Editing a nanobody against a head-tail connector protein

The target was a head-tail connector protein from Bacillaceae. Its site was a largely helical surface bordered by loops, with a mix of hydrophobic, polar and acidic side chains. No binding measurements went into this account: every structure and outcome was predicted.

Target sequence: MIKITELDIAFVKNYLRVDFEEDDLFIDMLITASQGFIQTYLNQKFTDFEEVPDELTIPALTLIAHWYENREIKTDRGAHEILYSFSGILDMHRLWQGGAILI

Starting nanobody: EVQLVESGGGVVQPGGSLRLSCAASGFNSSDYNSYWYRQAAGIERELIAAIKVSGKTLYVDSVKGRFTISRDNSENTMYLQMNSLRAEDTGLYYCARIRPDDDYYDFEAGAIWGQGTLVTVSS

This is the structural model for those sequences.
């Protein structure tokens, strides 16, 4: 599986079935936004892992497809539902804050 | 203070050229992906060009071949060279800068924005 950190415009265009260059700038922003959204959910940077989990790629591609279809990047109900659908996998890699001492 | 200041806007005839500048202060822009947006009256702001930290440039189709984004990291400034201007290029032009690992999914809040510079293309 291609890593989430290895996603590029060419790969994502193939995933989306896009064969023109008009959206390359938008797709580039979608890739970066999906990577950021996943890192925020995990409360970790990709550089914090010894090896970036392969499981992150499909959630990221799903976010990219959602935003591409809507022609905008936003933290809407659809984006949150996508992360929730993958939470069983994503939460395995999530850094949890110690809450007992702070509470 | 962290700021972006655009300049170089003005009134120009169709077919003319303008060069926009976006000067950064209070931070080192070489670590930032940089973008030009424009906004025509009554329309949402549109992304038109990018220059990435790597130096890679990207454009929307409507400006390809006419606009060139560039940067001078020693001057902490990026530029948009606009040639063959058309009436539809009229609008307020904004620069935005954001680090690659900042919140692109909330770009408006995550980016540093300039105030904009007005470009008017009229005969």
């Amino acid at each position: 599986m291609i890593k989430i950190t290895e996603l590029d415009i060419a790969f994502v265009k193939n995933y989306l079935r896009v064969d023109f260059e008009e959206d390359d700038l938008f797709i580039d922003m979608l890739i970066t936004a999906s990577q950021g959204f996943i890192q925020t959910y995990l409360n970790q940077k990709f550089t914090d892992f010894e090896e970036v989990p392969d499981e992150l790629t499909i959630p990221a591609l799903t976010l990219i497809a959602h935003w591409y279809e809507n022609r905008e990047i936003k933290t809407d109900r659809g984006a949150h539902e996508i992360l929730y659908s993958f939470s069983g996998i994503l939460d395995m890699h999530r850094l949890w804050q110690g809450g007992a001492i702070l509470i | 203070e962290v700021q972006l200041v655009e300049s170089g806007g003005g009134v120009v005839q169709p077919g003319g050229s303008l060069r926009l500048s976006c000067a950064a202060s209070g931070f080192n822009s070489s670590d930032y992906n940089s973008y030009w947006y424009r906004q025509a009256a009554g329309i949402e702001r549109e992304l038109i060009a990018a220059i990435k930290v790597s130096g890679k440039t990207l454009y929307v189709d409507s400006v390809k071949g006419r606009f060139t984004i560039s940067r001078d990291n020693s001057e902490n400034t990026m530029y948009l060279q606009m040639n063959s201007l058309r009436a539809e290029d009229t609008g307020l032009y904004y620069c935005a800068r954001i680090r690659p690992d900042d919140d692109y999914y909330d770009f408006e809040a995550g980016a540093i924005w300039g105030q904009g510079t007005l470009v008017t293309v009229s005969s």

Residues are numbered sequentially along each chain, not by an antibody scheme. In the starting model, the binder's Tyr35, Leu47, Tyr104 and Phe107 gathered around target Met29. Of the binder's three variable loops, CDR2 lay against target Leu25 and Asp28, while CDR3 extended to target Phe37 and Thr40. Each variant was made from the best design so far and compared with it.

For the variant with F107Y and A109L, both in CDR3, predicted binding was far weaker than at the start. Binder Phe107 had rested on target Met29, while binder Ala109 had no steady partner. The variant had no reliable pose, so neither edit could be singled out, and both were dropped.

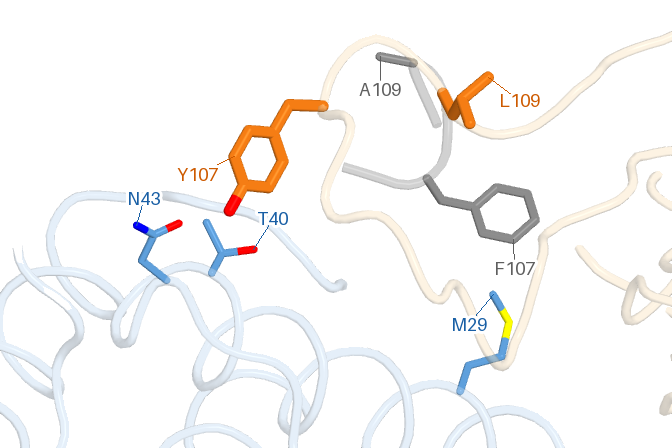
F107Y and A109L are laid onto the earlier pose near target Met29, Thr40 and Asn43, with old side chains gray, new ones orange and target residues blue. In every panel, a dashed line is a polar contact in that particular model; some don't hold up in repeat predictions, and the text doesn't count them.

With Y105K engineered into CDR3, the binder was predicted to be a much looser partner. The tyrosine had lain against target Gly36, Phe37, Thr40, Trp67 and Thr75, with a hydrogen bond to Thr40. With lysine, no convincing pose emerged. A flexible, charged chain was probably a poor substitute for a ring on this uncharged patch, and the tyrosine stayed.

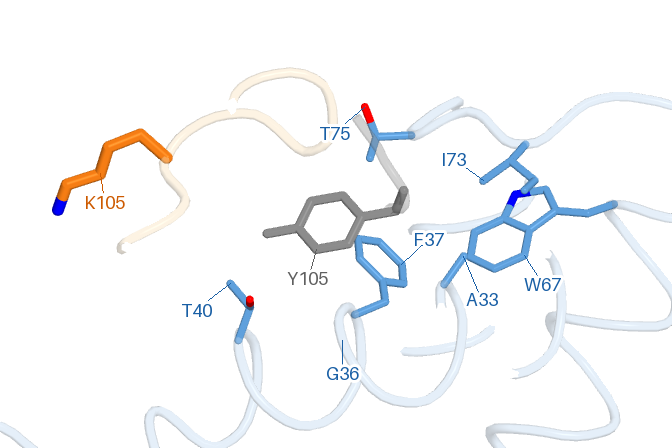
Y105K is laid onto the earlier pose beside target Phe37, Thr40, Trp67 and Thr75.

The modelled grip of the variant with A50V and K52N loosened sharply. In the binder's CDR2, Ala50 had grazed target Leu25, and Lys52 had formed a salt bridge with target Asp28. Neutral asparagine could not replace that charge pair, and valine may have crowded the interface. With no trustworthy pose to separate these possibilities, the cause remained open, and neither edit was kept.

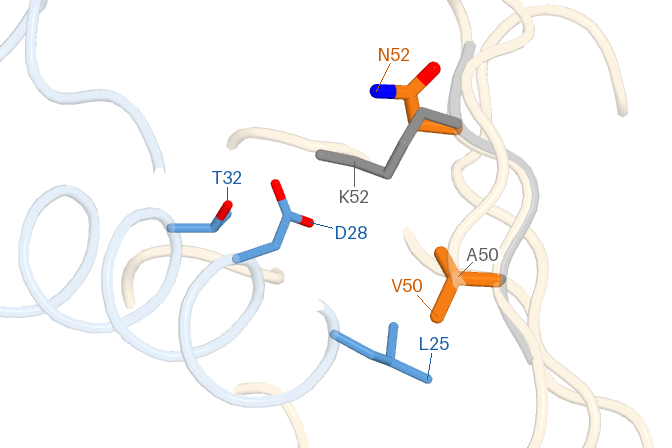
A50V and K52N are laid onto the earlier pose near target Leu25, Asp28 and Thr32.

As for I98L with A111I, this CDR3 pair was predicted to bind more tightly. Neither original residue had held a steady contact. Now binder Leu98 sat against target Met29, Thr32 and Ala33, and binder Ile111 also reached Met29. The pose shifted: binder Asn33 gained a hydrogen bond to target Thr32, and binder Tyr37 and Pro100 met target Met29 and Gly36, respectively.

There were losses too, including the salt bridge from binder Lys64 to target Glu21. Fuller burial of the hydrophobic methionine plausibly outweighed them, though neither edit could claim the gain alone. Both were carried forward.

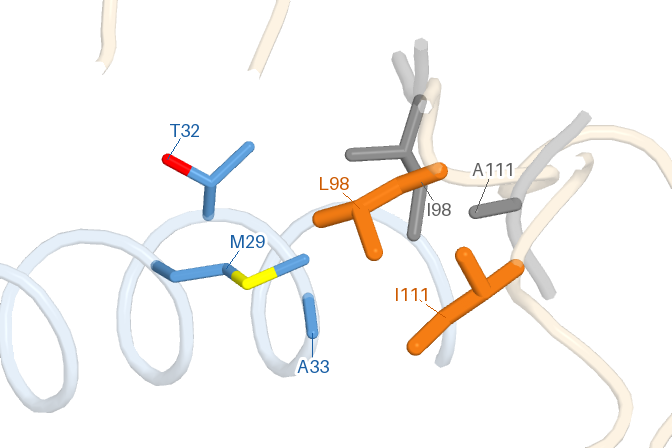
I98L and A111I are shown by target Met29, Thr32 and Ala33, with the old binder laid onto the new pose.

The Y104M variant was expected to bind about as well as the best design so far. In the shifted pose, this CDR3 tyrosine only brushed target His80, and methionine found no lasting contact. Little seemed to be lost or gained, and the edit was not adopted.

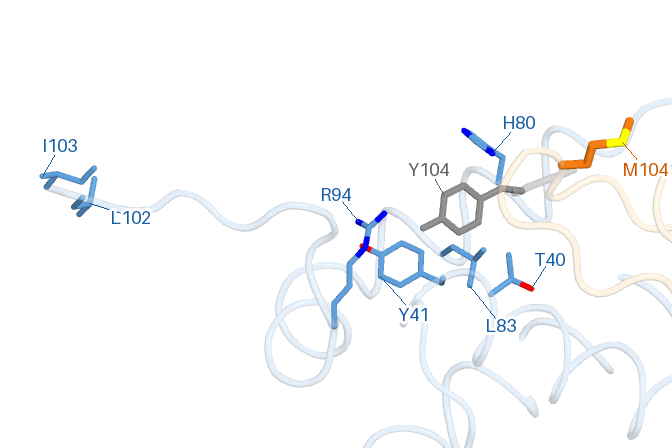
Y104M is shown among target residues including Thr40, Tyr41, His80 and Leu83.

For D102S with Y104V, expected binding was also on par with the best design so far. Binder position 102 skimmed target Thr40 as either aspartate or serine, and the valine traded a glancing contact with target His80 for one with Phe37. Both positions looked peripheral, and the design stayed as it was.

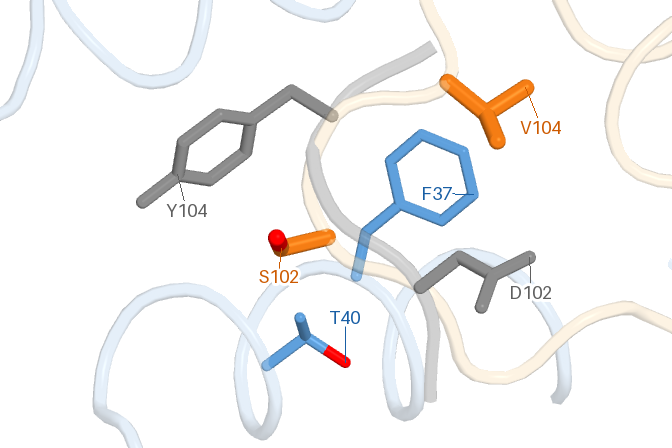
D102S and Y104V are shown near target Phe37 and Thr40, with the old binder laid onto the new pose.

Putting L58P into CDR2 made the binder a looser partner in the prediction. Leucine had spanned target Leu25 and Asp28, whereas proline reached only Leu25, and binder Lys52 also lost its packing against Asp28. Proline's short reach or constrained backbone may have disturbed this corner, so the leucine remained.

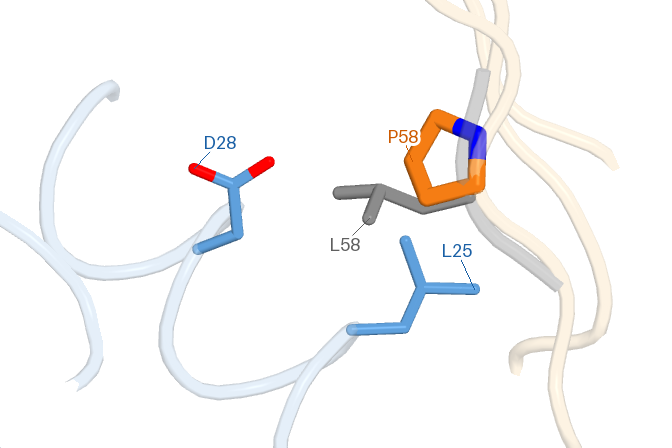
L58P is shown beside target Leu25 and Asp28.

The computed grip of the L98T variant loosened greatly. Binder Leu98 had covered target Met29, Thr32 and Ala33, and with threonine the binder could not be placed reliably. Threonine is smaller and more polar and, like the original isoleucine, branches next to the backbone. Leucine's shape and hydrophobicity probably both mattered, and it was retained.

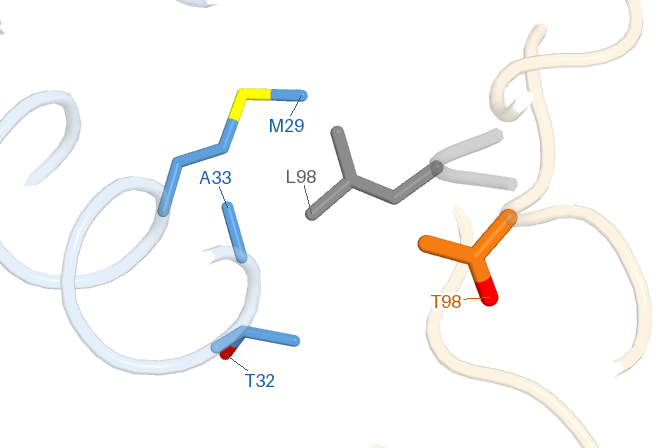
L98T is shown with target Met29, Thr32 and Ala33.

As for Y59L in CDR2, predicted binding was much like that of the best design so far. Tyrosine had made only a faint contact with target Leu25, and leucine made no steady one. This position apparently contributed little, and the edit was left behind.

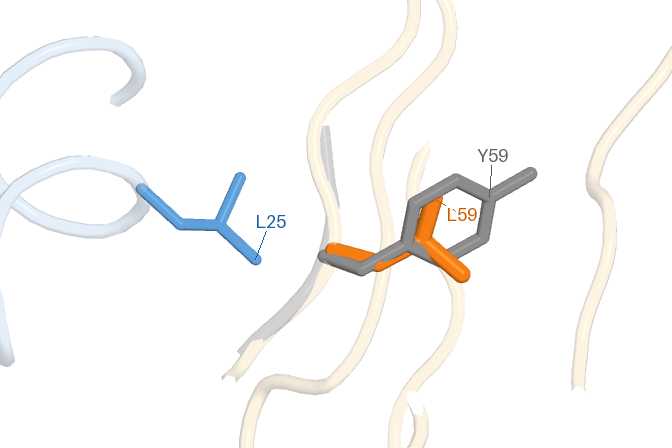
Y59L is shown near target Leu25.

The variant with Y35R and L58K was expected to bind far less avidly. Binder Tyr35, in CDR1, had leaned on target Met29, and binder Leu58 on target Leu25 and Asp28. No dependable pose remained. Despite the acidic residues nearby, exchanging hydrophobic packing for positive charges was probably costly, although each edit's share was unknown. Both were discarded.

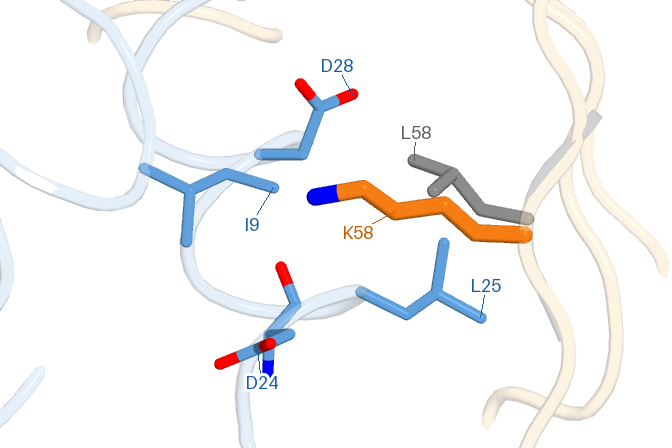
L58K is laid onto the earlier pose near target Ile9, Asp24, Leu25 and Asp28.

For A109L alone, predicted binding was stronger, and this became the best design so far. Alanine had lacked a steady contact, and leucine only grazed target Thr75. The pose shifted, and binder Phe107 lost its packing against target Met29, Leu30 and Ala33, so the contacts did not explain the gain. The result cast suspicion on F107Y in the earlier pairing, though that had been tried on a different background.

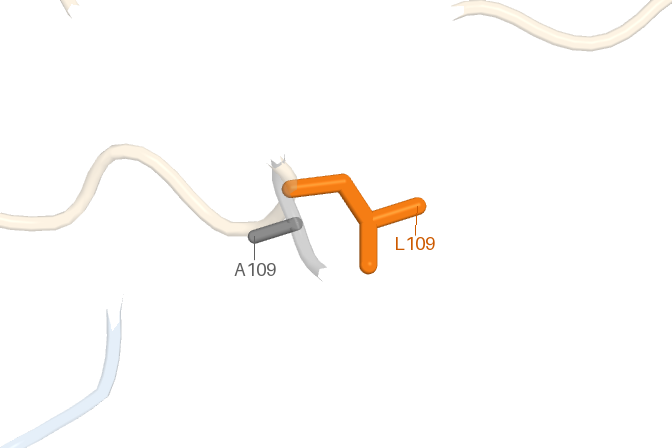
A109L is shown with no target residue close enough to draw.

With Y104F built in, the binder was predicted to be an essentially unchanged partner. Removing the hydroxyl turned a light touch on target Arg94 into closer packing. That contact brought no evident benefit, and the tyrosine stayed.

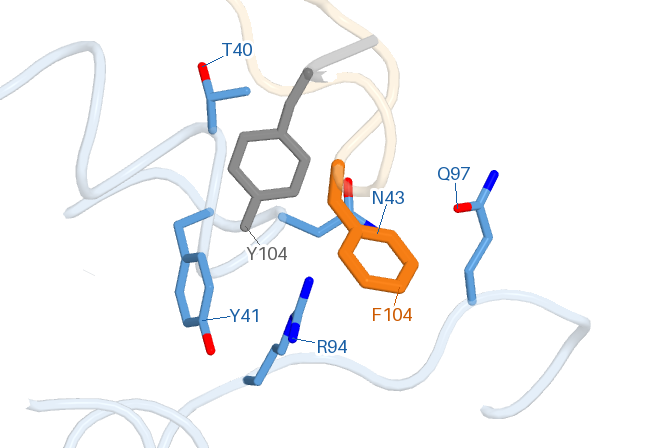
Y104F is shown near target Thr40, Tyr41 and Arg94, with the old binder laid onto the new pose.

The modelled grip of the Y104L variant neither tightened nor loosened appreciably. Leucine settled against target Tyr41 instead of brushing Arg94, while binder Leu47 lost its packing with target Phe26. The edit was not kept, but it reinforced the impression that binder position 104 was tolerant.

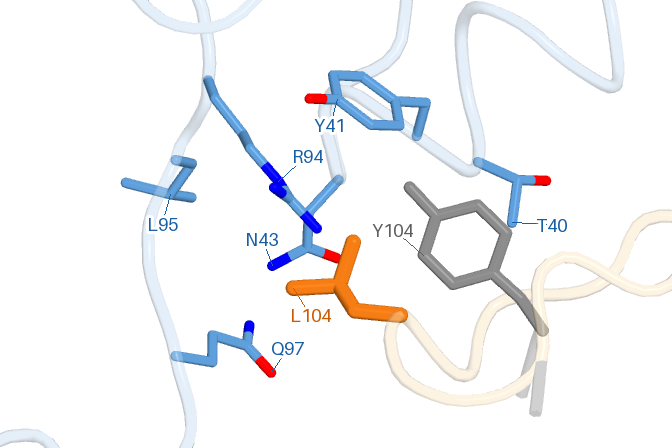
Y104L is shown by target Thr40, Tyr41 and Arg94, with the old binder laid onto the new pose.

As for A50M in CDR2, the binder was predicted to hold the target far more loosely. Where alanine had just reached target Leu25, methionine pressed against both Leu25 and Asp28, and binder Lys52 lost its packing on Asp28. The larger side chain may have intruded on space the lysine needed, so added contact was no guarantee of a better fit. Alanine stayed.

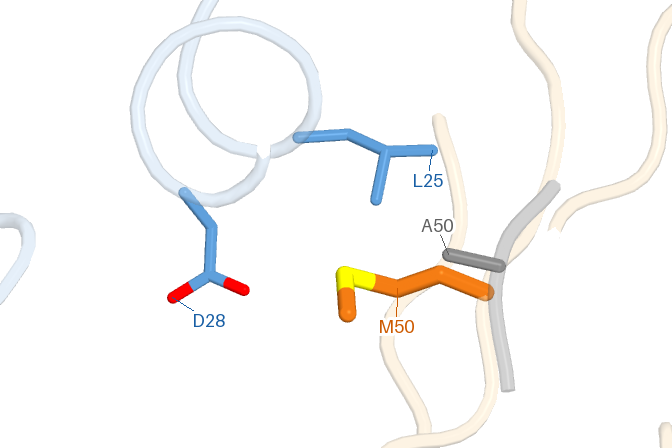
A50M is shown beside target Leu25 and Asp28.

The L109Y variant was expected to bind more avidly, and the edit was carried forward. Leucine had merely skimmed target Thr75. Tyrosine lay across target Ala33, Gly36 and Phe37, and formed backbone hydrogen bonds with Thr75, including a link between the two main chains. Alanine and glycine leave room on a helix surface, and a flat ring plausibly filled it while helping to seat CDR3 against the target's loop.

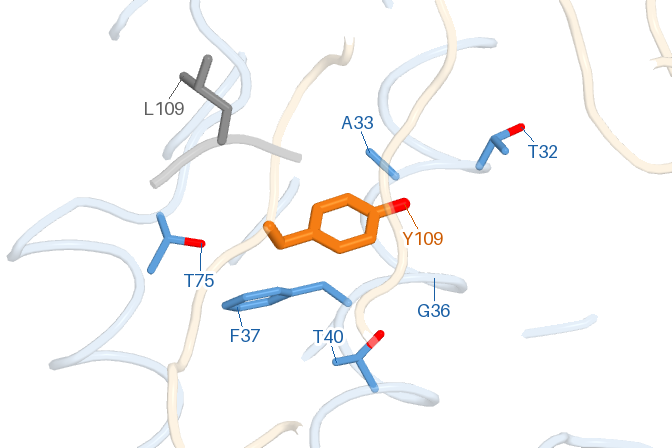
L109Y is shown with target Ala33, Gly36, Phe37 and Thr75, with the old binder laid onto the new pose.

For Y109Q, expected binding was weaker than that of the best design so far. Glutamine kept neither the ring's packing nor the hydrogen bonds to target Thr75. As the pose shifted, binder Leu98 lost target Ile73, while binder Pro100, Tyr105 and Asp106 picked up target Thr40, Phe37 and Asp76, respectively. These gains apparently did not compensate, and the edit was dropped.

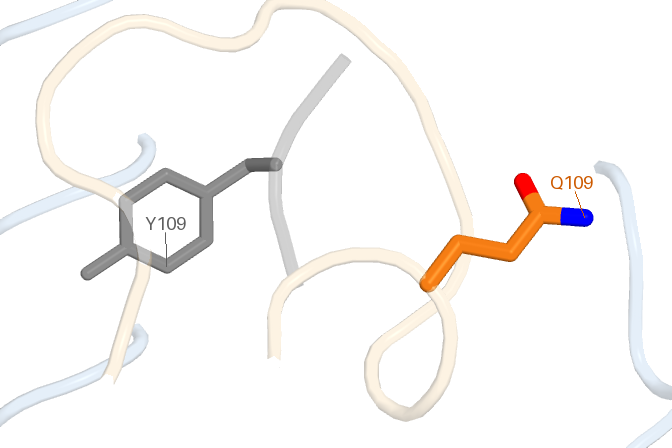
Y109Q is shown with the old binder laid onto the new pose and no target residue near enough to draw.

Introducing D101P and Y109L together into CDR3 gave a looser predicted partner. Where aspartate had grazed target Thr40, proline met target Gly36 and made backbone hydrogen bonds with Thr40. Leucine contacted target Phe37 and Trp67 and kept a backbone hydrogen bond to Thr75, but lost Ala33, Gly36 and the link between main chains. Losing the ring was the likelier cause, given the earlier comparison of leucine and tyrosine, though proline was never tested alone. Neither edit was kept.

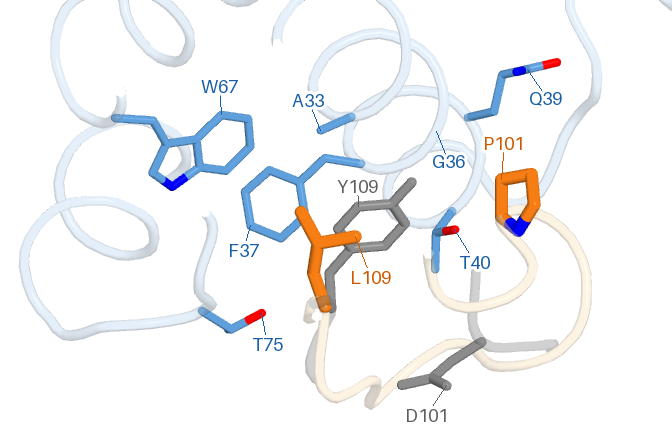
D101P and Y109L are shown near target Gly36, Phe37, Thr40, Trp67 and Thr75.

The best design overall carried I98L, A109Y and A111I. It had a confidently modelled interface and was predicted to bind far better than the starting nanobody.

Final sequence: EVQLVESGGGVVQPGGSLRLSCAASGFNSSDYNSYWYRQAAGIERELIAAIKVSGKTLYVDSVKGRFTISRDNSENTMYLQMNSLRAEDTGLYYCARLRPDDDYYDFEYGIIWGQGTLVTVSS

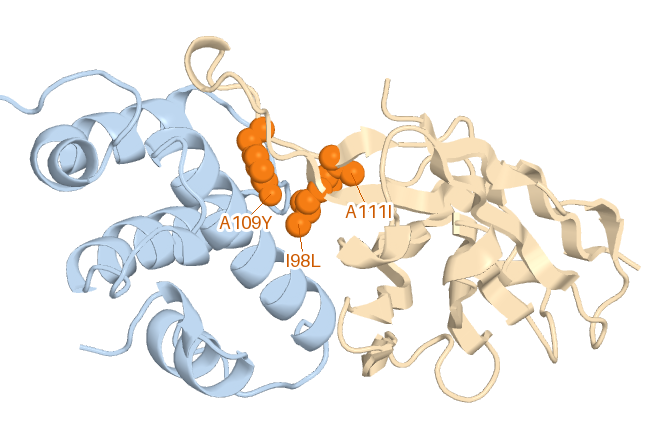
The whole final complex is shown with the target pale blue, the binder pale orange and the I98L, A109Y and A111I side chains as orange spheres.

The predictions favored a hydrophobic collar around target Met29, built from binder Tyr35, Tyr37, Leu47, Leu98 and Ile111, with binder Asn33 hydrogen bonding to target Thr32 alongside. They also favored a tyrosine at binder position 109, covering target Ala33, Gly36 and Phe37 with its backbone paired to target Thr75. Opposite target Leu25 and Asp28, the preferred binder arrangement was a small Ala50, a positive Lys52 and a hydrophobic Leu58.

Binder positions 59, 102 and 104 tolerated the edits tried but offered no gain. The predictions argued against bulk at binder position 50, proline at 58, and swapping well-packed leucines or tyrosines for polar or charged side chains.